Reading an antibody interface on a bacterial glutaredoxin

The binder covers a stretch of beta strands on its target, a bacterial glutaredoxin family protein, along with the flanking helices and loops. This surface mixes hydrophobic side chains with charges of both signs. The binder is an antibody Fv with a heavy chain (HC) and a light chain (LC). All structures and changes in binding described here are computed predictions, and none has been checked by experiment.

Target sequence: MQLQFILKLLHSGLMPDPRHVLLYTRKGCHLCEIVKESLVKLERRGLFRWQEVDVDADDQLRRQFTDEVPVVFIDGRKAFKYRMDEREFLRKLAI

Starting design: VH: DVQLKQSGPGLVQPSQSLSITCTVSGFSLTDDLVHWVRQSPGKGLEWLGVIFSDGITIYNAAFISRLTISKDNSKSQVFFKMNSLQANDTGIYYCGRMFFFADQNYWGQGTSVTVSS VL: DIQMTQTTSSLSASLGDRVTISCRASQDVYKNLNWYQQKPDGTVKLLIYYTSKLSSGVPSRFSGSGSGTDYSLTISNLEQEDIATYFCQQNRIVRLTFGGGTKLEIK

In silico complex, binder last:
Amino acid sequence: MQLQFILKLLHSGLMPDPRHVLLYTRKGCHLCEIVKESLVKLERRGLFRWQEVDVDADDQLRRQFTDEVPVVFIDGRKAFKYRMDEREFLRKLAI
Amino acid sequence: DVQLKQSGPGLVQPSQSLSITCTVSGFSLTDDLVHWVRQSPGKGLEWLGVIFSDGITIYNAAFISRLTISKDNSKSQVFFKMNSLQANDTGIYYCGRMFFFADQNYWGQGTSVTVSS
Amino acid sequence: DIQMTQTTSSLSASLGDRVTISCRASQDVYKNLNWYQQKPDGTVKLLIYYTSKLSSGVPSRFSGSGSGTDYSLTISNLEQEDIATYFCQQNRIVRLTFGGGTKLEIK
């Protein structure tokens, strides 16, 4: 399914509510800032909303994620680790 | 459509526990988070905690010693248990999906809790 | 954590007035800013999400604006039913935080 067709369906309102994306991050993480910048840019399309999870704000999260950030979840499923390709992200939103 | 339905007692004796069950429909607990918020006359709106799709919980630090949030994905139920209630815990307790997707309101109907003095 | 500050704790206005309520975040929330209305009877209603989008069933006299750390809720043509306390709330990070509230009374 071509990306442009998927975007047409989303813009036409034939898709459900915007997807929920979680970005697991920590302060001082350069790769995390790169992914954050991509999400801020892409969010303007209205296809998803996203939140940050600071893995250092909770001991359970710190143990679970250790040094493994950034991680991107889409609707509760891990989608990316360390780097996020924007075209692949948009394709995963359509699934 | 998305719904969150709450059950649990409305009147609690001091020092006892509050248990609320939030039953969700229209989405899977493996796909999204469920937050808990309360509203009280003296403190306004307070975020209490959240349970993630994978079962991890994060709590407001003021409540972490007495609050447990859990869930059963197969029953589409989220459980809220808070111990050692006092009079200032009186308020309305909500489960909700939707602080993020609020173009359709996805709050539970609320559980009014009165802690008798 | 992201702290949300509403410096005006209360204000009074007349029916038909235009009122603006301010909210400041301790860091950029990237427009992930909601506004809630708490009625005197304790009822809570989401008014505005993502800075400026109206929740379903909210009258168009409510509007929101802002970016970065500075946000506002504007109520035009005040009505009696608008007697309430208004809270901002950020959802940029999963640990949600609310402002302290601005109590609005109508003369």
């Amino acid at each position: 399914m071509q990306l442009q067709f998927i975007l047409k369906l989303l813009h036409s309102g034939l898709m459900p509510d915007p997807r929920h994306v979680l970005l697991y991050t920590r302060k001082g993480c350069h790769l995390c800032e790169i992914v954050k910048e991509s999400l801020v840019k892409l969010e303007r399309r209205g296809l998803f909303r996203w939140q940050e999870v600071d893995v250092d704000a909770d001991d359970q999260l710190r143990r679970q994620f250790t040094d493994e950030v950034p991680v991107v979840f889409i609707d509760g499923r891990k989608a990316f680790k360390y780097r996020m390709d924007e075209r692949e992200f948009l394709r995963k939103l359509a699934i | 459509d998305v719904q969150l339905k709450q059950s649990g007692p409305g009147l609690v004796q001091p020092s006892q526990s509050l248990s609320i069950t939030c039953t969700v429909s229209g989405f899977s607990l493996t796909d999204d988070l469920v937050h808990w918020v309360r509203q009280s006359p003296g403190k306004g709106l307070e975020w209490l905690g959240v349970i993630f799709s994978d079962g991890i919980t994060i709590y407001n630090a003021a409540f972490i010693s007495r609050l447990t949030i859990s869930k059963d994905n197969s029953k589409s139920q989220v459980f809220f248990k808070m111990n050692s209630l006092q009079a200032n815990d009186t308020g309305i307790y909500y489960c909700g999906r939707m602080f993020f997707f609020a173009d359709q309101n996805y709050w539970g109907q609320g559980t009014s809790v009165t802690v008798s003095s | 954590d992201i702290q949300m500050t509403q410096t005006t704790s209360s204000l009074s206005a007349s029916l038909g007035d235009r009122v603006t309520i301010s909210c400041r975040a301790s860091q950029d929330v990237y427009k992930n800013l909601n506004w809630y209305q708490q009625k005197p009877d304790g009822t809570v209603k989401l008014l505005i999400y993502y800075t400026s989008k109206l929740s379903s069933g909210v009258p168009s006299r409510f509007s929101g604006s802002g970016s970065g750390t500075d946000y506002s809720l504007t109520i035009s043509n005040l009505e009696q039913e608008d007697i309430a306390t208004y809270f901002c709330q950020q959802n940029r990070i999963v640990r949600l935080t609310f402002g302290g509230g601005t109590k609005l009374e109508i003369k």

Numbering is sequential along each chain, rather than by an antibody scheme. Binder residues carry HC or LC, and unlabelled residues belong to the target. At the start, LC CDR3 runs along the strand bearing Trp50 to Val53, HC CDR3 lies against His20 and Arg49, and HC CDR2 covers Leu22, Tyr24 and Leu61. Each design is made from, and compared with, the best design so far.

The first mutation, LC I93D in CDR3, is predicted to be beneficial. The isoleucine packs against Glu52, whereas the aspartate only grazes Gln51 and Glu52. Elsewhere, HC CDR3 loses some packing, and HC Asp103 is no longer close to the like-charged Asp17. Relief of that repulsion may help, but the local contacts do not explain the gain. The mutation is kept.

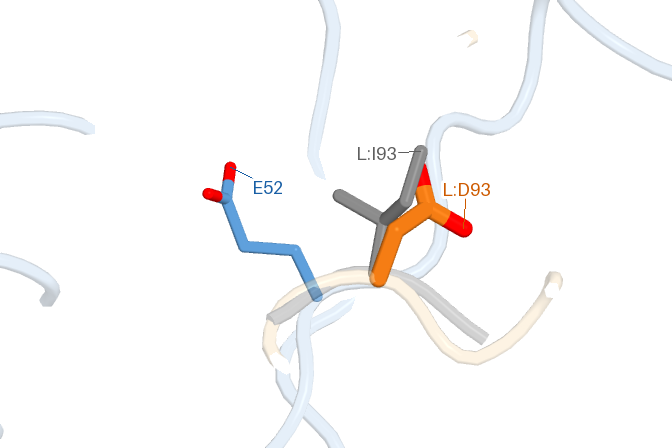
LC I93D beside Glu52, with the old side chain gray, the new one orange and target residues blue. The close-ups each come from a single predicted structure, whose polar contacts are dashed; the text counts only contacts that most of the models share.

HC I56Q + I58H, in CDR2, is predicted to be deleterious. Both isoleucines pack on Leu61, and HC Ile56 also touches Gln60 and Gln64. Their polar replacements hydrogen-bond to Tyr24 instead, the binder shifts, and HC Phe52 loses its packing on Tyr24 and Val53. The new bonds apparently fail to repay the lost hydrophobic contact, and the pair is dropped.

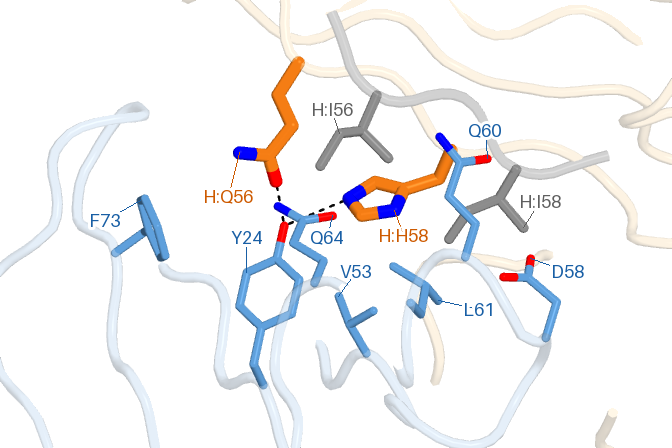
HC I56Q + I58H among Tyr24, Leu61 and Gln64.

For HC F101S + LC N91D, one mutation in each CDR3, the prediction is strongly beneficial. The serine gives up the phenylalanine's packing on Pro18 and Arg49. LC Asp91 keeps the backbone hydrogen bond to Gln51 and adds a salt bridge to Arg49, which also gains a hydrogen bond from LC Asn32. Polar partners may suit this arginine better than the ring did, although the two mutations cannot be credited separately. Both are carried forward.

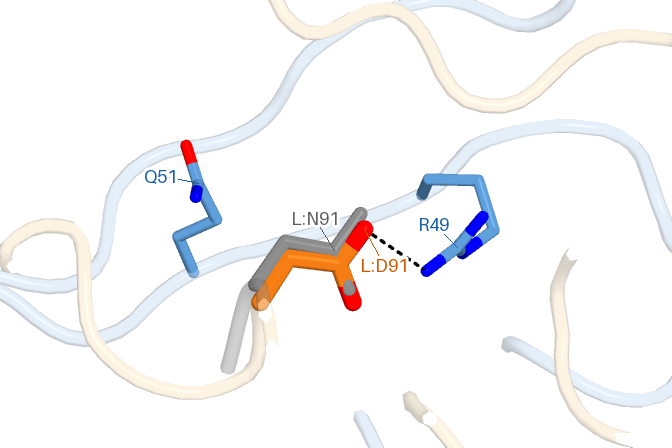
LC N91D with Arg49 and Gln51.

HC S53R + LC V94D is predicted to be strongly deleterious. HC Ser53, in CDR2, scarcely reaches Gly76, but LC Val94, in CDR3, pairs its backbone with that of Glu52 and packs on Val53. The mutant has no reliable placement on the target. An aspartate could be costly against a hydrophobic side chain flanked by acids, though the bulky arginine may also contribute.

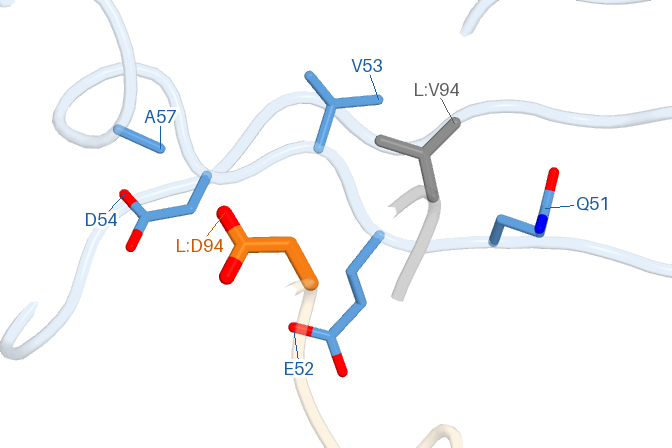
LC V94D near Glu52, Val53 and Asp54, overlaid on the earlier design's pose.

Changing both CDR1 loops with HC L33M + LC N32S is predicted to be beneficial. The leucine only brushes His20 and Leu22, while the longer, flexible methionine packs on His20. The serine preserves the hydrogen bond to Arg49 with a smaller side chain. Either could account for the gain, which comes despite lost hydrogen bonds from HC Asp32 to His20 and HC Tyr106 to Asp17. This becomes the best design so far.

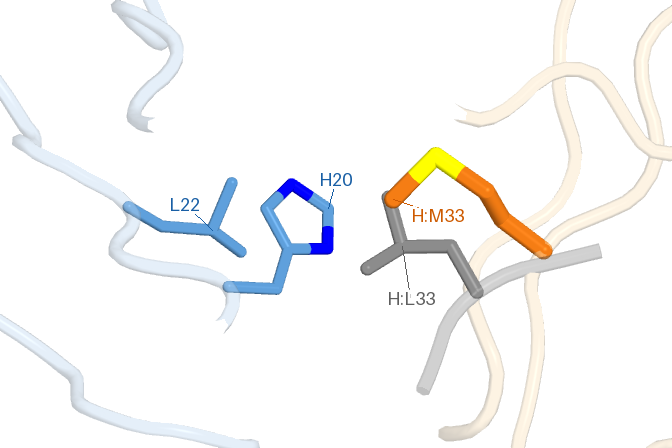
HC L33M next to His20 and Leu22.

LC S32G + R92L comes out as strongly deleterious in the prediction. Glycine removes the hydroxyl that bonds to Arg49. LC Arg92, in CDR3, forms a salt bridge with Glu43, packs on Trp50 and hydrogen-bonds to its backbone, and pairs main chains with Glu52, all while lying near the like-charged Arg49. Leucine cannot supply those polar side-chain interactions, which may be why no dependable pose emerges.

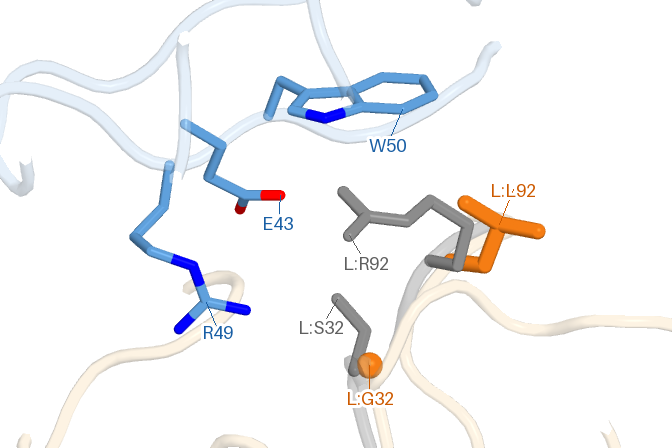
LC S32G + R92L around Glu43, Arg49 and Trp50, superposed on the earlier pose.

On its own, LC S32Q is predicted to be strongly deleterious. The glutamine bonds to the Trp50 backbone instead of Arg49. LC Arg92 loses its own bond to that backbone and trades its Glu43 salt bridge for one with Glu52, while LC Lys53 ends up near Arg49. Since asparagine and serine both reach Arg49, glutamine is probably too long and competes with LC Arg92.

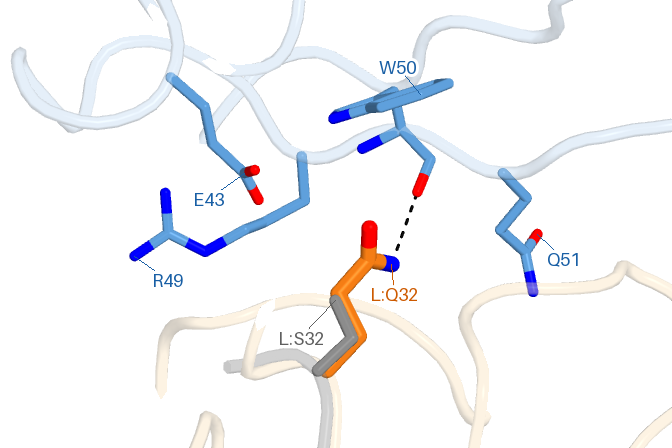
LC S32Q with Glu43, Arg49, Trp50 and Gln51.

A strongly deleterious effect is predicted for LC Y30W + R92Q. The CDR1 tyrosine packs on Val40, but the larger tryptophan finds no stable contact. The glutamine has only glancing contact with His20, Arg49 and Gln51, and the binder adopts a different pose. Losing both the Val40 contact and the arginine's network plausibly unseats the light chain.

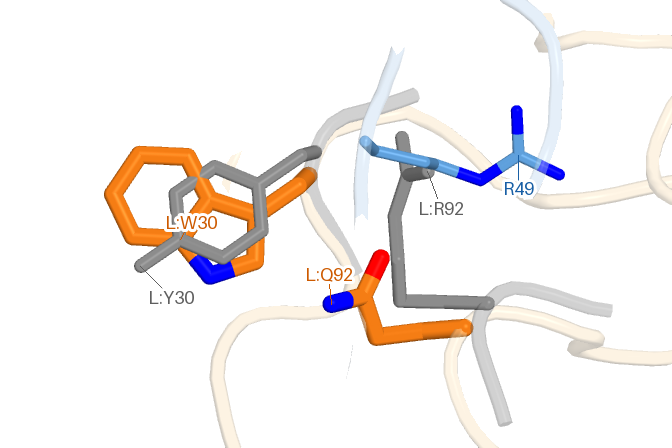
LC Y30W + R92Q near Arg49, with the old binder laid onto the new pose.

LC Y50H + V94N is also predicted to be strongly deleterious. LC Tyr50, in CDR2, lies against Glu43 and Arg49, and histidine offers a smaller ring there. Asparagine puts a polar group where valine met Val53. The resulting pose is too uncertain to read. As asparagine is uncharged, polarity itself may be unwelcome at LC position 94, but neither substitution there is tested alone.

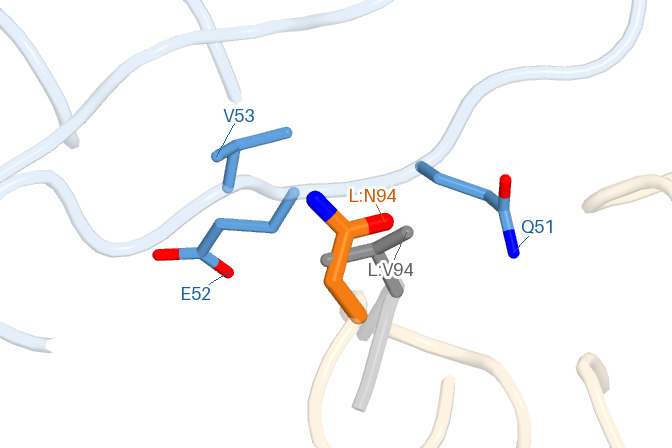
LC V94N beside Gln51, Glu52 and Val53, placed on the earlier pose.

HC I58P + S101D is predicted to be neutral. Proline gives up the packing on Leu61 and just brushes Asp58. At HC position 101, the serine hardly touches Asp17 and the aspartate has no steady partner. Both positions appear to have some latitude, and the best design so far stands.

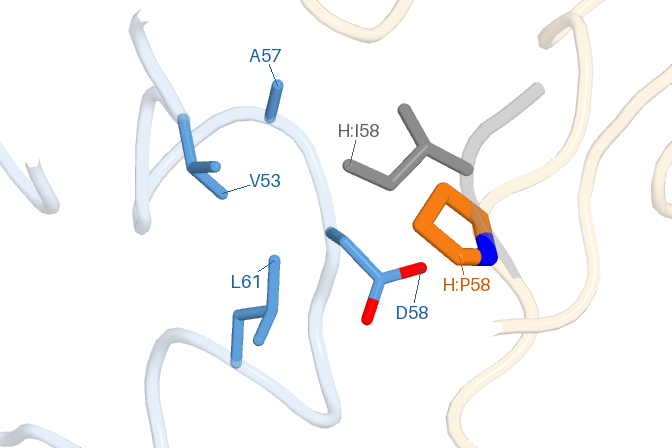
HC I58P near Ala57, Asp58 and Leu61.

With LC D93E + L96D, both in CDR3, the predicted effect is strongly deleterious. The original residues only skim the strand, LC Asp93 at Gln51 and Glu52 and LC Leu96 at Gln51, yet the mutant cannot be placed with confidence. Such light contacts do not explain the loss. Extra negative charge near Glu52, or a disturbed loop shape, might.

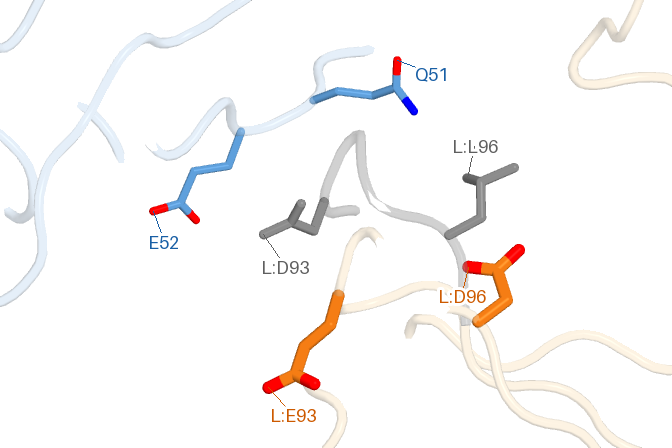
LC D93E + L96D by Gln51 and Glu52, overlaid on the earlier pose.

HC F100Y + LC R92Y is predicted to be strongly deleterious. HC Phe100, in CDR3, packs along Arg49, Trp50 and Gln51, where tyrosine would have to accommodate an added hydroxyl. The LC tyrosine cannot form the arginine's salt bridge to Glu43. No trustworthy pose results, and either change could be responsible.

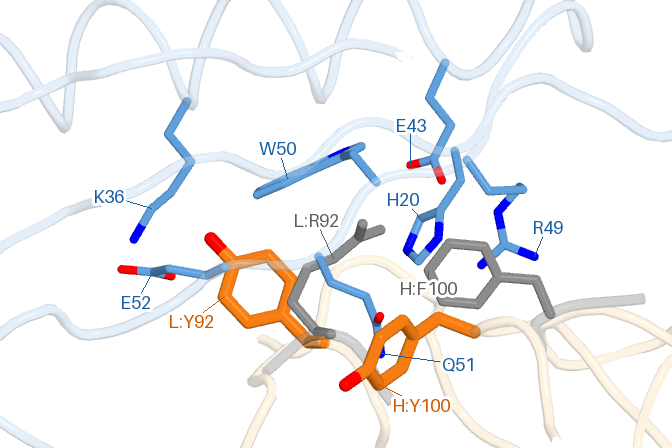
HC F100Y + LC R92Y around Glu43, Arg49, Trp50 and Gln51, superposed on the earlier pose.

The single mutation HC I56A is predicted to be neutral. Alanine loses the isoleucine's packing on Leu61 and makes no lasting contact, so that packing seems dispensable. The earlier penalty for polar residues in this loop therefore probably reflects more than losing this one contact. The isoleucine stays.

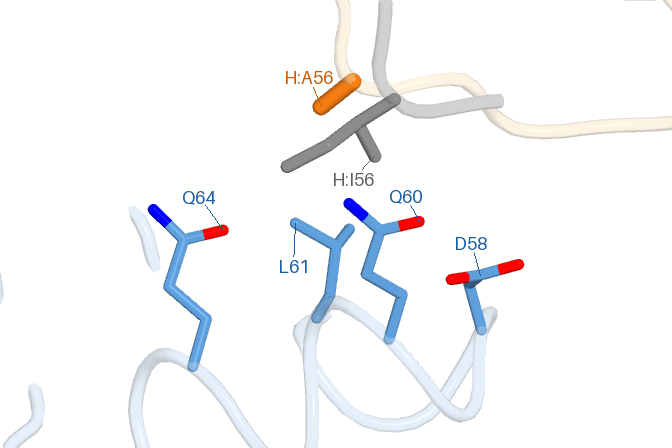
HC I56A facing Gln60, Leu61 and Gln64.

HC F52L + I56L, in CDR2, is likewise predicted to be neutral. The phenylalanine packs on Leu22 and Val53, while its replacement only grazes Leu22 and Tyr24. HC Leu56 keeps the Leu61 contact and adds Tyr24. This patch seems to accept different arrangements of hydrophobic side chains, but with no gain the pair is not kept.

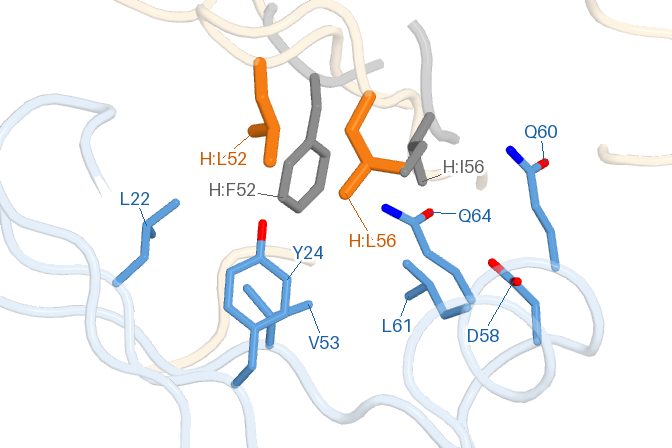
HC F52L + I56L over Leu22, Tyr24, Val53 and Leu61.

The prediction for HC S101N + Q104K, in CDR3, is neutral. The asparagine barely reaches Arg49. The lysine still packs on Asp17 and replaces the glutamine's hydrogen bond with a salt bridge. Charged groups pay to shed water, which may cancel the attraction, and the design is set aside.

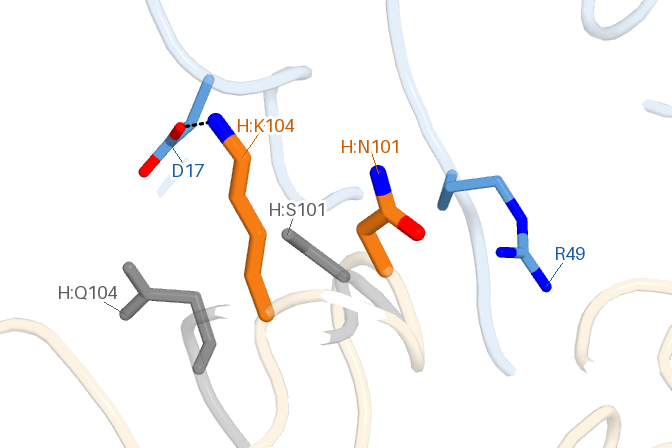
HC S101N + Q104K with Asp17 and Arg49.

HC F52L + LC Y50R is predicted to be neutral as well. The leucine packs on Tyr24 in place of Leu22 and Val53. The arginine still packs on Arg49, now with a like-charge penalty, and forms a salt bridge to Glu43 as LC Arg92 loses its own. This looks like an exchange of partners with no net profit, and it is not adopted.

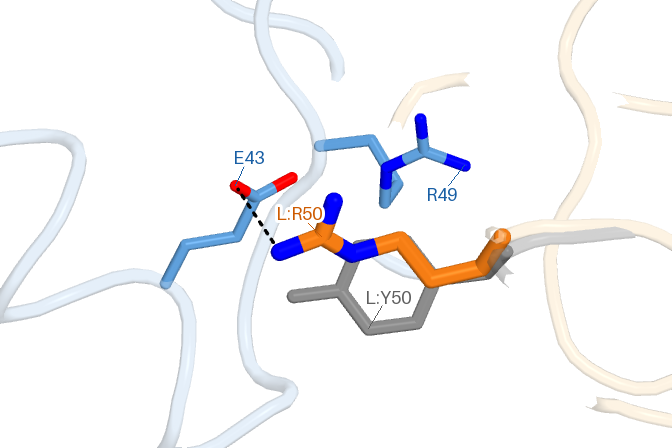
LC Y50R with Glu43 and Arg49.

HC F52Y + F100Y is predicted to be strongly deleterious. HC Tyr52 retains Leu22 but loses Val53. HC Tyr100 keeps Arg49 but leaves Trp50 and Gln51 for Pro18. Both designs containing HC F100Y fare badly, suggesting that the hydroxyl fits poorly against this strand, although it is never tested alone.

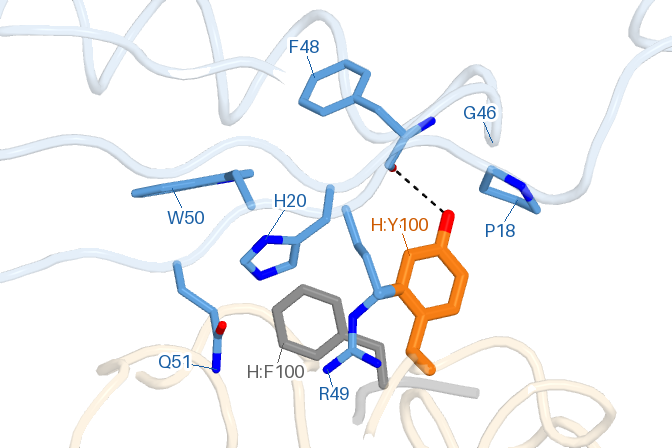
HC F100Y among Pro18, Arg49, Trp50 and Gln51.

The best design overall carries HC L33M + F101S and LC N32S + N91D + I93D. Together these mutations are predicted to be strongly beneficial relative to the start, and the interface is modelled with confidence. In that model LC Asp91 retains its bond to Gln51, though its salt bridge to Arg49 is no longer evident.

Final design: VH: DVQLKQSGPGLVQPSQSLSITCTVSGFSLTDDMVHWVRQSPGKGLEWLGVIFSDGITIYNAAFISRLTISKDNSKSQVFFKMNSLQANDTGIYYCGRMFFSADQNYWGQGTSVTVSS VL: DIQMTQTTSSLSASLGDRVTISCRASQDVYKSLNWYQQKPDGTVKLLIYYTSKLSSGVPSRFSGSGSGTDYSLTISNLEQEDIATYFCQQDRDVRLTFGGGTKLEIK

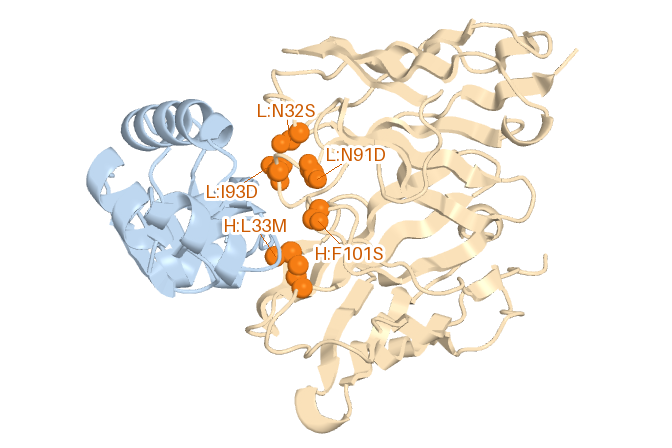
The final complex, with the target pale blue, the binder pale orange and the side chains that differ from the start as orange spheres.

The predictions favor a binder anchored on the strand from Arg49 to Val53. They favor arginine at LC 92 to span Glu43 and Trp50, valine at LC 94 against Val53, and phenylalanine at HC 100 along the strand, though these positions are only varied in pairs. Around Arg49 they prefer a short hydrogen-bonding residue at LC 32 and aspartate at LC 91, alongside aspartate at LC 93 and a small polar residue at HC 101. Methionine at HC 33 covers His20, and tyrosine at LC 30 covers Val40.

HC positions 52, 56 and 58 are more forgiving while they stay nonpolar, and neither added salt bridge, from HC 104 or LC 50, comes with a predicted gain. The changes to avoid are glutamine at LC 32 and, on the evidence of paired mutations, replacing LC Arg92, putting polar residues at LC 94, adding an acid at LC 96 or adding a hydroxyl at HC 100.